# Editing a nanobody against TonB

The target is protein TonB from Gammaproteobacteria.

Target sequence: MAQRVSPAQEPRVDRAVGRERYLARLLRLIERQKSYPGAARRRNLEGRVEVSFTISCSGAVTDLQVAGGHGMLRKSARRAVQRALPLPAPPSGVKCPTRVRYRMLFELH

Starting nanobody, numbered sequentially like the target: QVQLVESGGGLVQTGGSLRLSCAASGRTRSINSMGWFRQAPGKEREFVSSINFLIDSTFYANSVKGRFTISRDNAKNTVYLQMNSLKAEDTAVYYCAALTRIGLLLLSPSDVDYWGQGTQVTVSS

Backbone model:
Amino acid sequence: MAQRVSPAQEPRVDRAVGRERYLARLLRLIERQKSYPGAARRRNLEGRVEVSFTISCSGAVTDLQVAGGHGMLRKSARRAVQRALPLPAPPSGVKCPTRVRYRMLFELH
Amino acid sequence: QVQLVESGGGLVQTGGSLRLSCAASGRTRSINSMGWFRQAPGKEREFVSSINFLIDSTFYANSVKGRFTISRDNAKNTVYLQMNSLKAEDTAVYYCAALTRIGLLLLSPSDVDYWGQGTQVTVSS
């Protein structure tokens, strides 16, 4: 009696999503460390900041850059990345070292 | 909250094209991804395409890759799905979806925080 192999099916998506899943995981870890600066909250300062950094094969972060938005928000974003260290290393199949770039949102309901 | 309104559905011949639009309103700054799912009668709702606003990446189901293109108009809080080379199997209700949680990609129905009402696309031979 022939048996069918039960495949684990399967995202019917673009097969190059491993890096993006890794990036999404990093963003969650960094966001857990984000805090809204009190002075920025009192002034109703909102906005997006662009965060970029290089992550090594061991998960080490170098060349952290934060741009855009108000300076208080940039300081908070930088601190969130620093507080999230160590970050997980890129999994196999994701090239390392690699440059990470994303937008961090500061919004006050 | 977030509200999503789809438009652009209709009847089209095989090989034709349609452009779907999804306009978001409400707390739209909290949206990290938007995308499209579809459901044919008697079938499960399935992923079609999405765009992640935080990392600037787009994703497509294998069945639509090369034929469909997702895009965004930042000024209007609107995403579009350009559907070319339509086939009978593309017939479905198309739903706009939004994801507000961090750390996810919008790739399956369980990733969705907000749904639109849906717009019918019918591809006739």

All structures and binding effects described here come from prediction, and none from laboratory measurement.

## L54→I

What happens when binder L54, in CDR2, becomes its isomer isoleucine?

Predicted affinity is lower. Leucine packs against target L27 and forms a backbone hydrogen bond with target R103. Isoleucine keeps L27 and reaches target Y102, but the bond disappears and binder I102 loses L27. Branching next to the backbone may disturb the loop's alignment with the target strand. The starting design remains the parent, the best design so far.

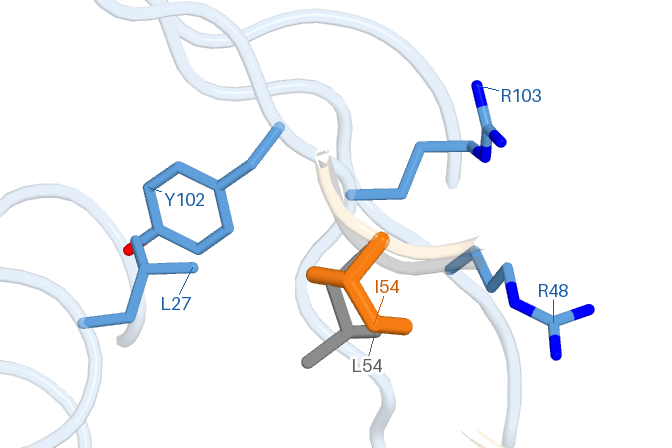
L54→I near target L27, Y102 and R103, with the old side chain gray, the new one orange and target residues blue. Dashes in these pictures mark polar contacts in a single prediction; the text follows the consensus of the predictions, so the two can differ.

## L107→Y

How does the binder fare with tyrosine at position 107 in CDR3?

The edit is predicted to be very harmful. Leucine rests against V13 on the target helix, whereas the mutant cannot be placed reliably on TonB. The larger ring may not fit, and L107 stays.

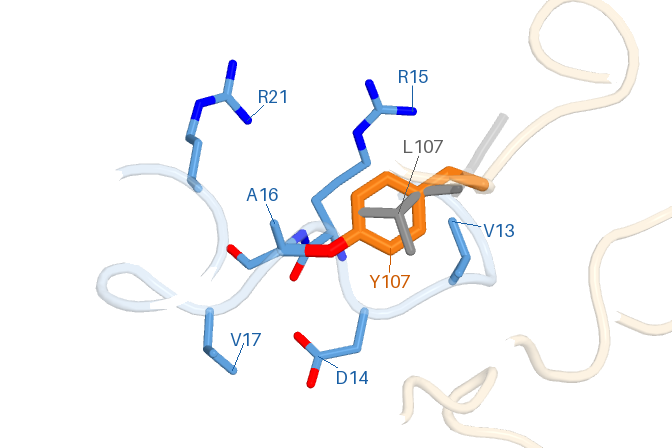
L107→Y beside target V13, V17 and R21.

## L105→P

What does proline do at binder position 105, also in CDR3?

The modelled interface deteriorates sharply, so the edit is dropped. Leucine lies against target E20, R21 and A24; with proline, no convincing complex emerges. Proline restricts the backbone and lacks an amide hydrogen, either of which could distort the loop.

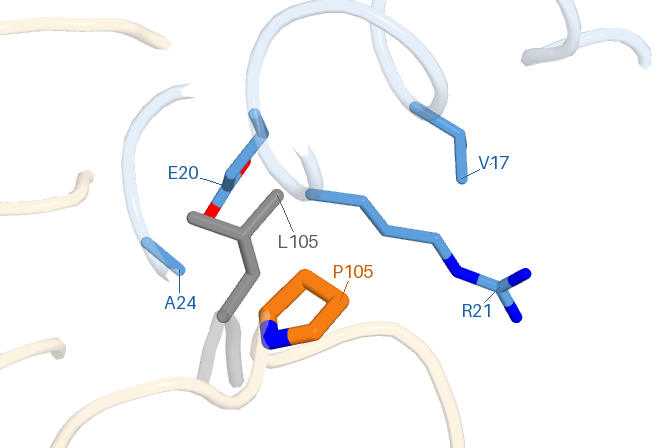
L105→P facing target E20, R21 and A24.

## I55→L

What follows from replacing binder I55 in CDR2 with leucine?

Predicted affinity is higher, and this mutant becomes the parent. Isoleucine packs against target E20 and L23, while leucine covers L23 and L27. Exchanging a charged neighbor for a nonpolar one plausibly suits this hydrophobic side chain. The gain comes even though binder F53 loses its backbone hydrogen bond to target R103 in this model.

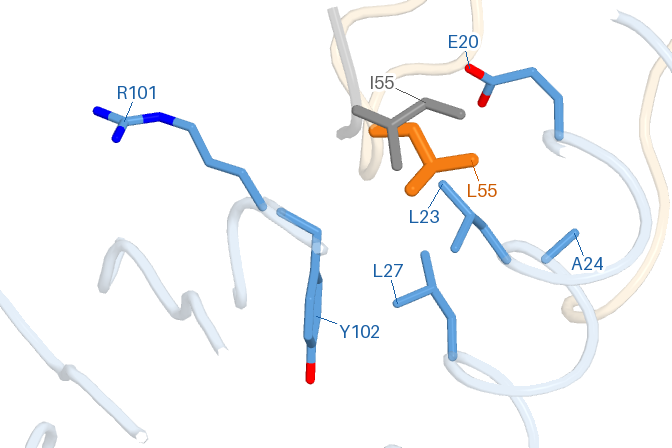
I55→L among target E20, L23 and L27.

## I102→F and S108→D

How do phenylalanine at 102 and aspartate at 108, both in the binder's CDR3, work together?

The modelled interface improves, and both edits carry forward. In the parent, I102 touches target L27, R28 and E31. Phenylalanine keeps only R28 and E31, whose long side chains could offer a surface for its flat ring. Position 108 has no lasting target contact before or after, while binder R27 gains a hydrogen bond to the backbone of target H109. Neither edit can be credited separately.

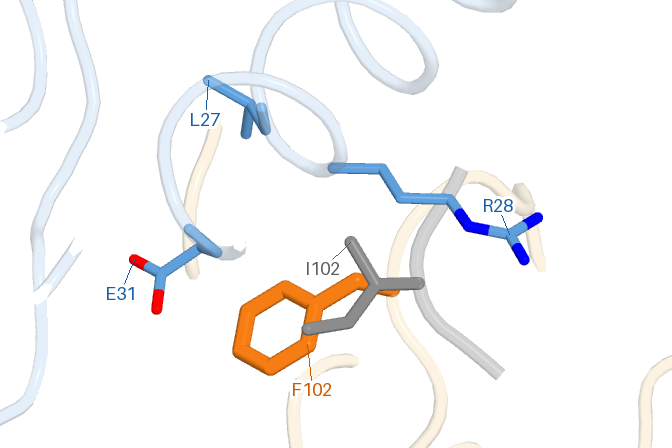
I102→F alongside target L27, R28 and E31.

## L107→F

What is the effect of phenylalanine at binder position 107?

Predicted affinity is much lower, and the parent is kept. Its leucine only grazes target V17 and R21, yet the mutant has no dependable binding pose. Since phenylalanine lacks tyrosine's hydroxyl, their shared aromatic bulk is the likelier problem.

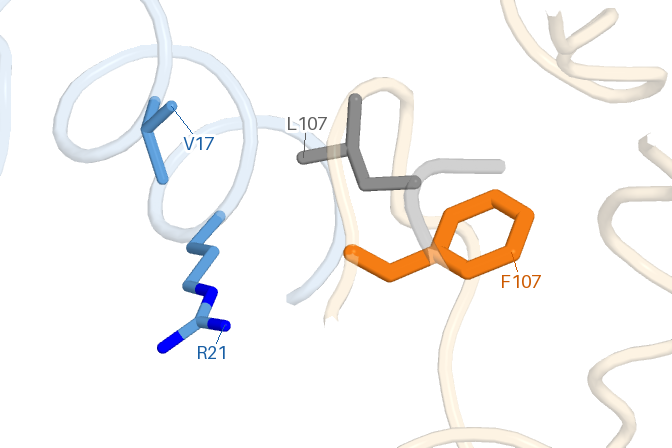
L107→F near target V17 and R21.

## L105→Y

How does tyrosine perform in place of binder L105?

It is predicted to be strongly harmful and is discarded. Leucine's packing on target E20, R21 and A24 gives way to an uncertain placement of the whole binder. This position probably sits too close to the helix to hold a large ring.

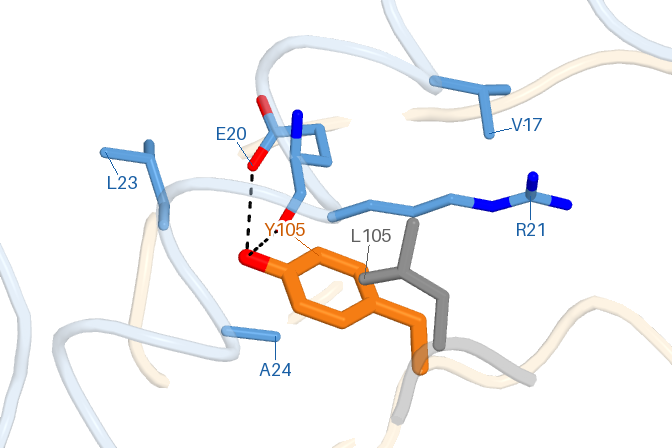
L105→Y by target E20, R21 and A24.

## F59→M

What changes when binder F59 in CDR2 becomes methionine?

The modelled interface deteriorates. Phenylalanine packs against target V17 and E20, which methionine merely brushes. Binder S57 gains a hydrogen bond to E20, but that apparently cannot make up for the broad, rigid ring. F59 stays.

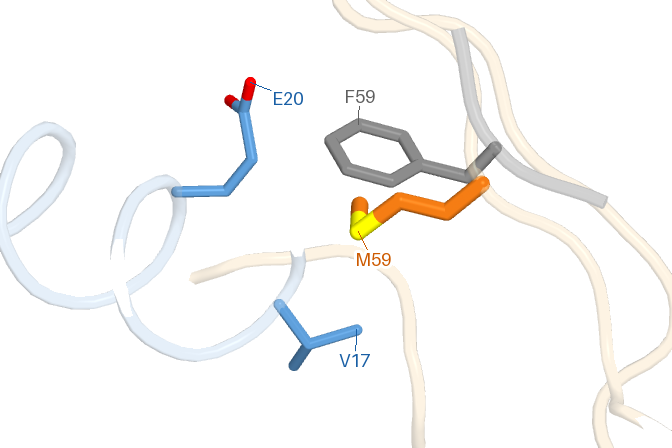
F59→M opposite target V17 and E20.

## T100→V and F102→I

What results from placing valine at binder position 100 in CDR3 while returning 102 to isoleucine?

Predicted affinity is lower, so neither edit is kept. Neither threonine nor valine at 100 contacts the target consistently. Isoleucine at 102 adds target L27 to the R28 and E31 that phenylalanine touches, so having more neighbors does not guarantee a better design. The result fits a preference for F102, although T100→V could be responsible by altering the loop itself.

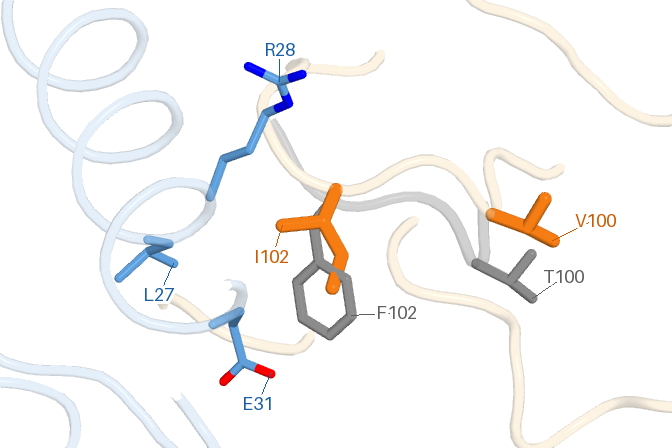
F102→I and T100→V, shown with target L27, R28 and E31.

## L54→S

How does the binder respond to a small, polar serine at position 54?

Predicted affinity is far lower, and L54 stays. Serine preserves the backbone hydrogen bond with target R103 but loses the packing on target L27. Isoleucine showed the reverse pattern, which suggests that leucine suits this site because it provides both.

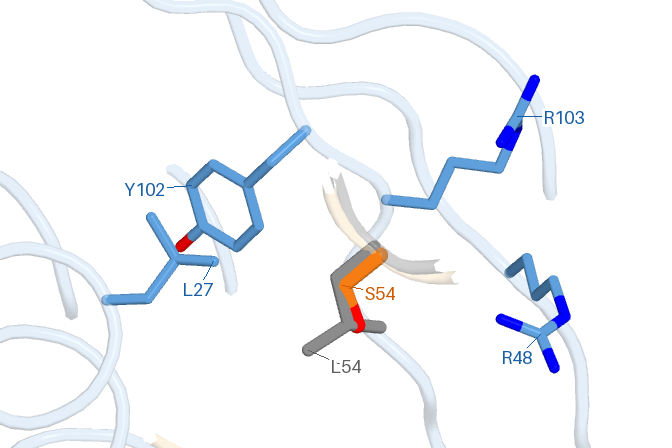
L54→S near target L27, Y102 and R103.

## L55→Y

What does tyrosine bring to binder position 55?

The modelled interface deteriorates greatly, and the edit is dropped. Tyrosine keeps leucine's contacts with target L23 and L27 and adds packing and a hydrogen bond with target E20. Binder S57 also bonds to E20, and binder F102 reaches L27.

However, binder R29 loses its packing on target E107, binder L54 loses L27, and binder L105 loses target A24. The ring seems to make room for itself by displacing contacts in all three CDRs.

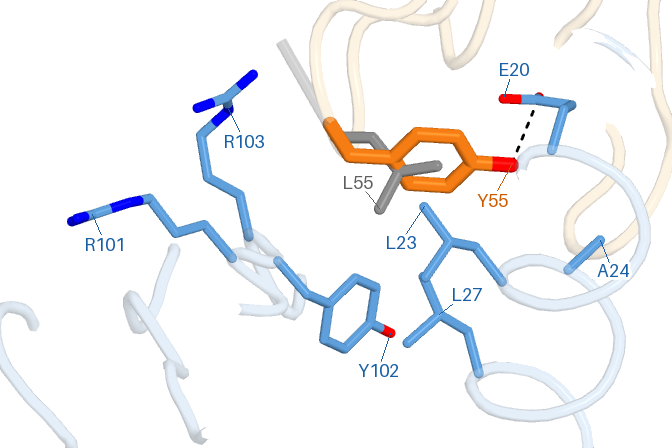
L55→Y among target E20, L23 and L27.

## G103→V

What happens when binder G103 in CDR3 is replaced by valine?

This edit is predicted to be severely harmful, so glycine remains. In the parent it lightly touches target A24, R25 and R28; the mutant yields no trustworthy pose. Glycine may allow a close approach to the helix, or a backbone bend, that valine cannot.

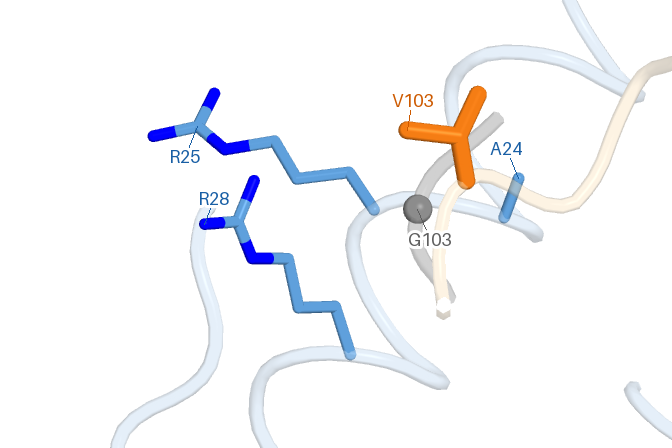
G103→V laid onto the parent's pose, with target A24, R25 and R28.

## S57→G and L104→N

How does the binder fare with glycine at 57 in CDR2 and asparagine at 104 in CDR3?

Predicted affinity is much lower, and both edits are discarded. Glycine loses serine's faint contact with target E20. Leucine at 104 skims target A24, and asparagine skims A24 and R28. Elsewhere, binder F102 loses R28, and binder R27 loses its bond to target H109. The local changes seem too small to explain the drop; a shift in the loops is possible, with either edit as the cause.

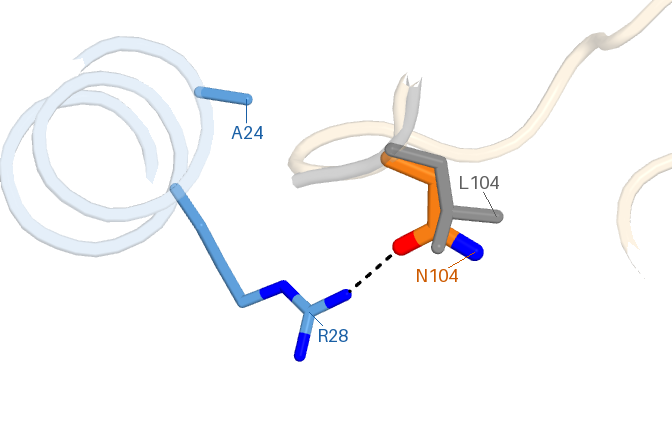
L104→N beside target A24 and R28.

## F53→L and L105→F

What comes of pairing leucine at binder position 53 in CDR2 with phenylalanine at 105?

The pair is predicted to be very harmful and is not kept. In this parent, the backbone of F53 bonds to target R103, and binder L105 packs on target E20, R21 and A24. The mutant finds no reliable arrangement on TonB. A ring at 105 is suspect, given the tyrosine result, but F53→L may also contribute.

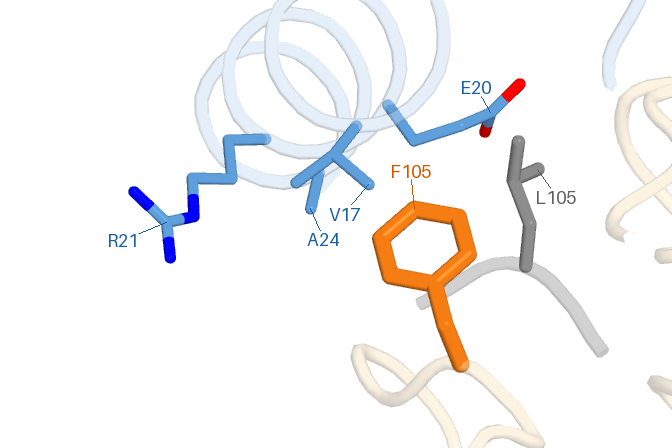
L105→F facing target E20, R21 and A24.

## L55→S and G103→P

What do serine at binder position 55 and proline at 103 do together?

The modelled interface deteriorates drastically, leaving the parent in place. L55 covers target L23 and L27, and G103 sits lightly against target A24, R25 and R28, but the mutant's position is unresolved. Serine removes nonpolar surface and proline stiffens a flexible point in the loop, so either could be to blame.

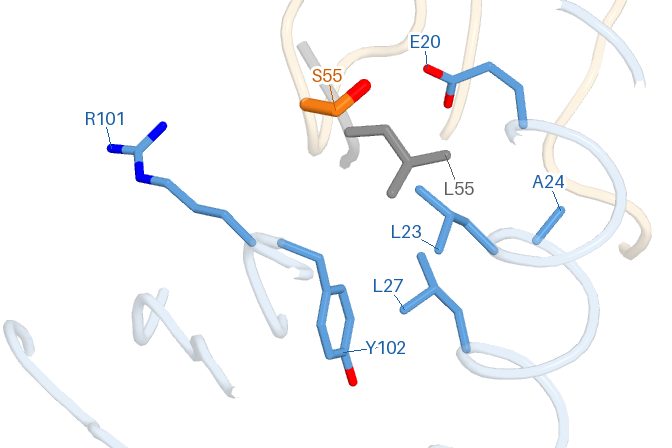
L55→S laid onto the parent's pose, with target E20, L23 and L27.

## L105→A

What is the effect of alanine at binder position 105?

Predicted affinity is higher, making this mutant the parent. Alanine gives up leucine's contacts with target R21 and A24 and keeps only E20. Meanwhile, binder N52 and S57 form hydrogen bonds to E20, and binder F59 reaches target A16. The smaller side chain probably lets the binder settle against the helix. That fits the poor results with rings here, while proline, though compact, constrains the backbone in a way alanine does not.

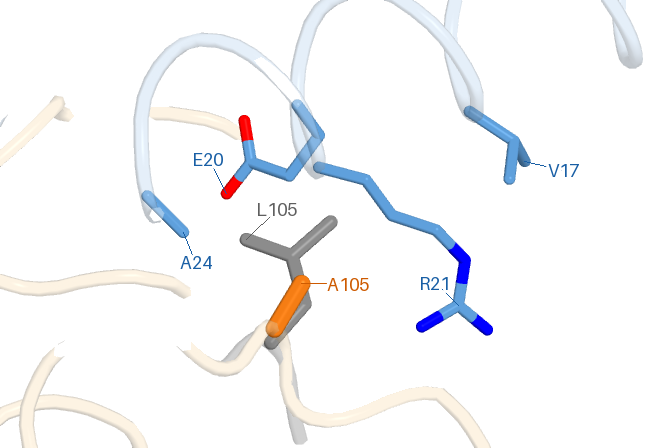
L105→A by target E20, R21 and A24.

## R29→K and F102→R

How do lysine at binder position 29 in CDR1 and arginine at 102 in CDR3 affect the design?

Together they are predicted to be highly harmful, and neither is kept. R29 forms a salt bridge with target E46 and packs on target E107. Lysine has the same charge but loses the bridge, only brushing target E107 and H109, perhaps because it is shorter.

Arginine at 102 still packs on target R28 and adds a backbone hydrogen bond with it, but loses phenylalanine's contact with target E31 and brings like charges together. New packing of binder L54 on target L105 and binder L107 on target E20 evidently does not compensate. Each edit's share is unknown.

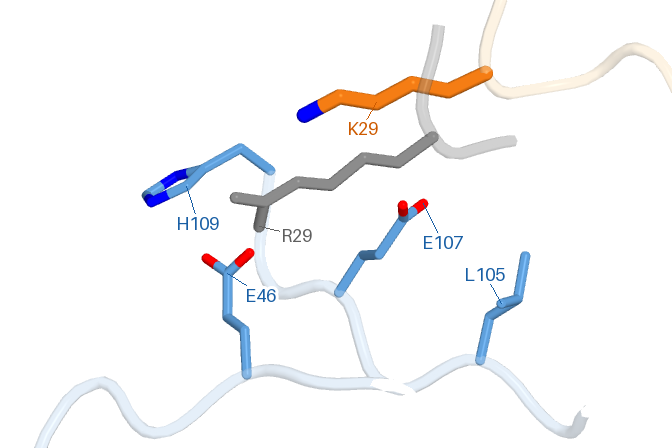
R29→K near target E46, E107 and H109.

## The resulting design

The best design carries I55→L, I102→F, L105→A and S108→D. Its predicted affinity is much higher than that of the starting nanobody, and its interface is modelled with confidence.

Final sequence: QVQLVESGGGLVQTGGSLRLSCAASGRTRSINSMGWFRQAPGKEREFVSSINFLLDSTFYANSVKGRFTISRDNAKNTVYLQMNSLKAEDTAVYYCAALTRFGLALLDPSDVDYWGQGTQVTVSS

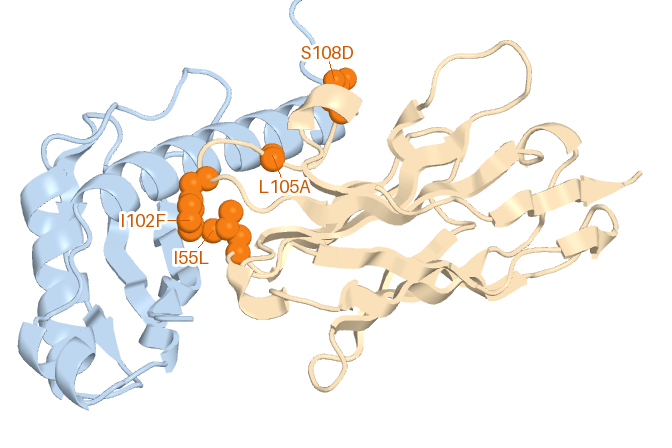
The whole final complex, with TonB pale blue, the binder pale orange and side chains that differ from the start as orange spheres.

## What TonB wants from a binder

The predictions favor a CDR2 that joins the target's helix and strand. Binder L54 and L55 cover the nonpolar patch at target L23 and L27, with leucine preferred over every alternative tried. The backbones of binder F53 and L54 bond to target R103, and binder D56 forms a salt bridge with it. Polar N52 and S57 on the binder meet target E20, while the ring of binder F59 lies over target A16, V17 and E20.

In CDR3, the models favor glycine at 103, whose backbone bonds to target A24 in the final design, alanine at 105 against target E20, and leucine at 107 against target V17 and R21. Binder F102 on target R28 and E31, and binder R29 paired with target E46, also look worth keeping, although the evidence comes from combined edits.

The predictions argue against aromatic rings at binder positions 55, 105 and 107, proline at 105, valine at 103, and shrinking 54 to serine. Overall, they favor side chains that fit without displacing their neighbors, even when that means touching less of the target.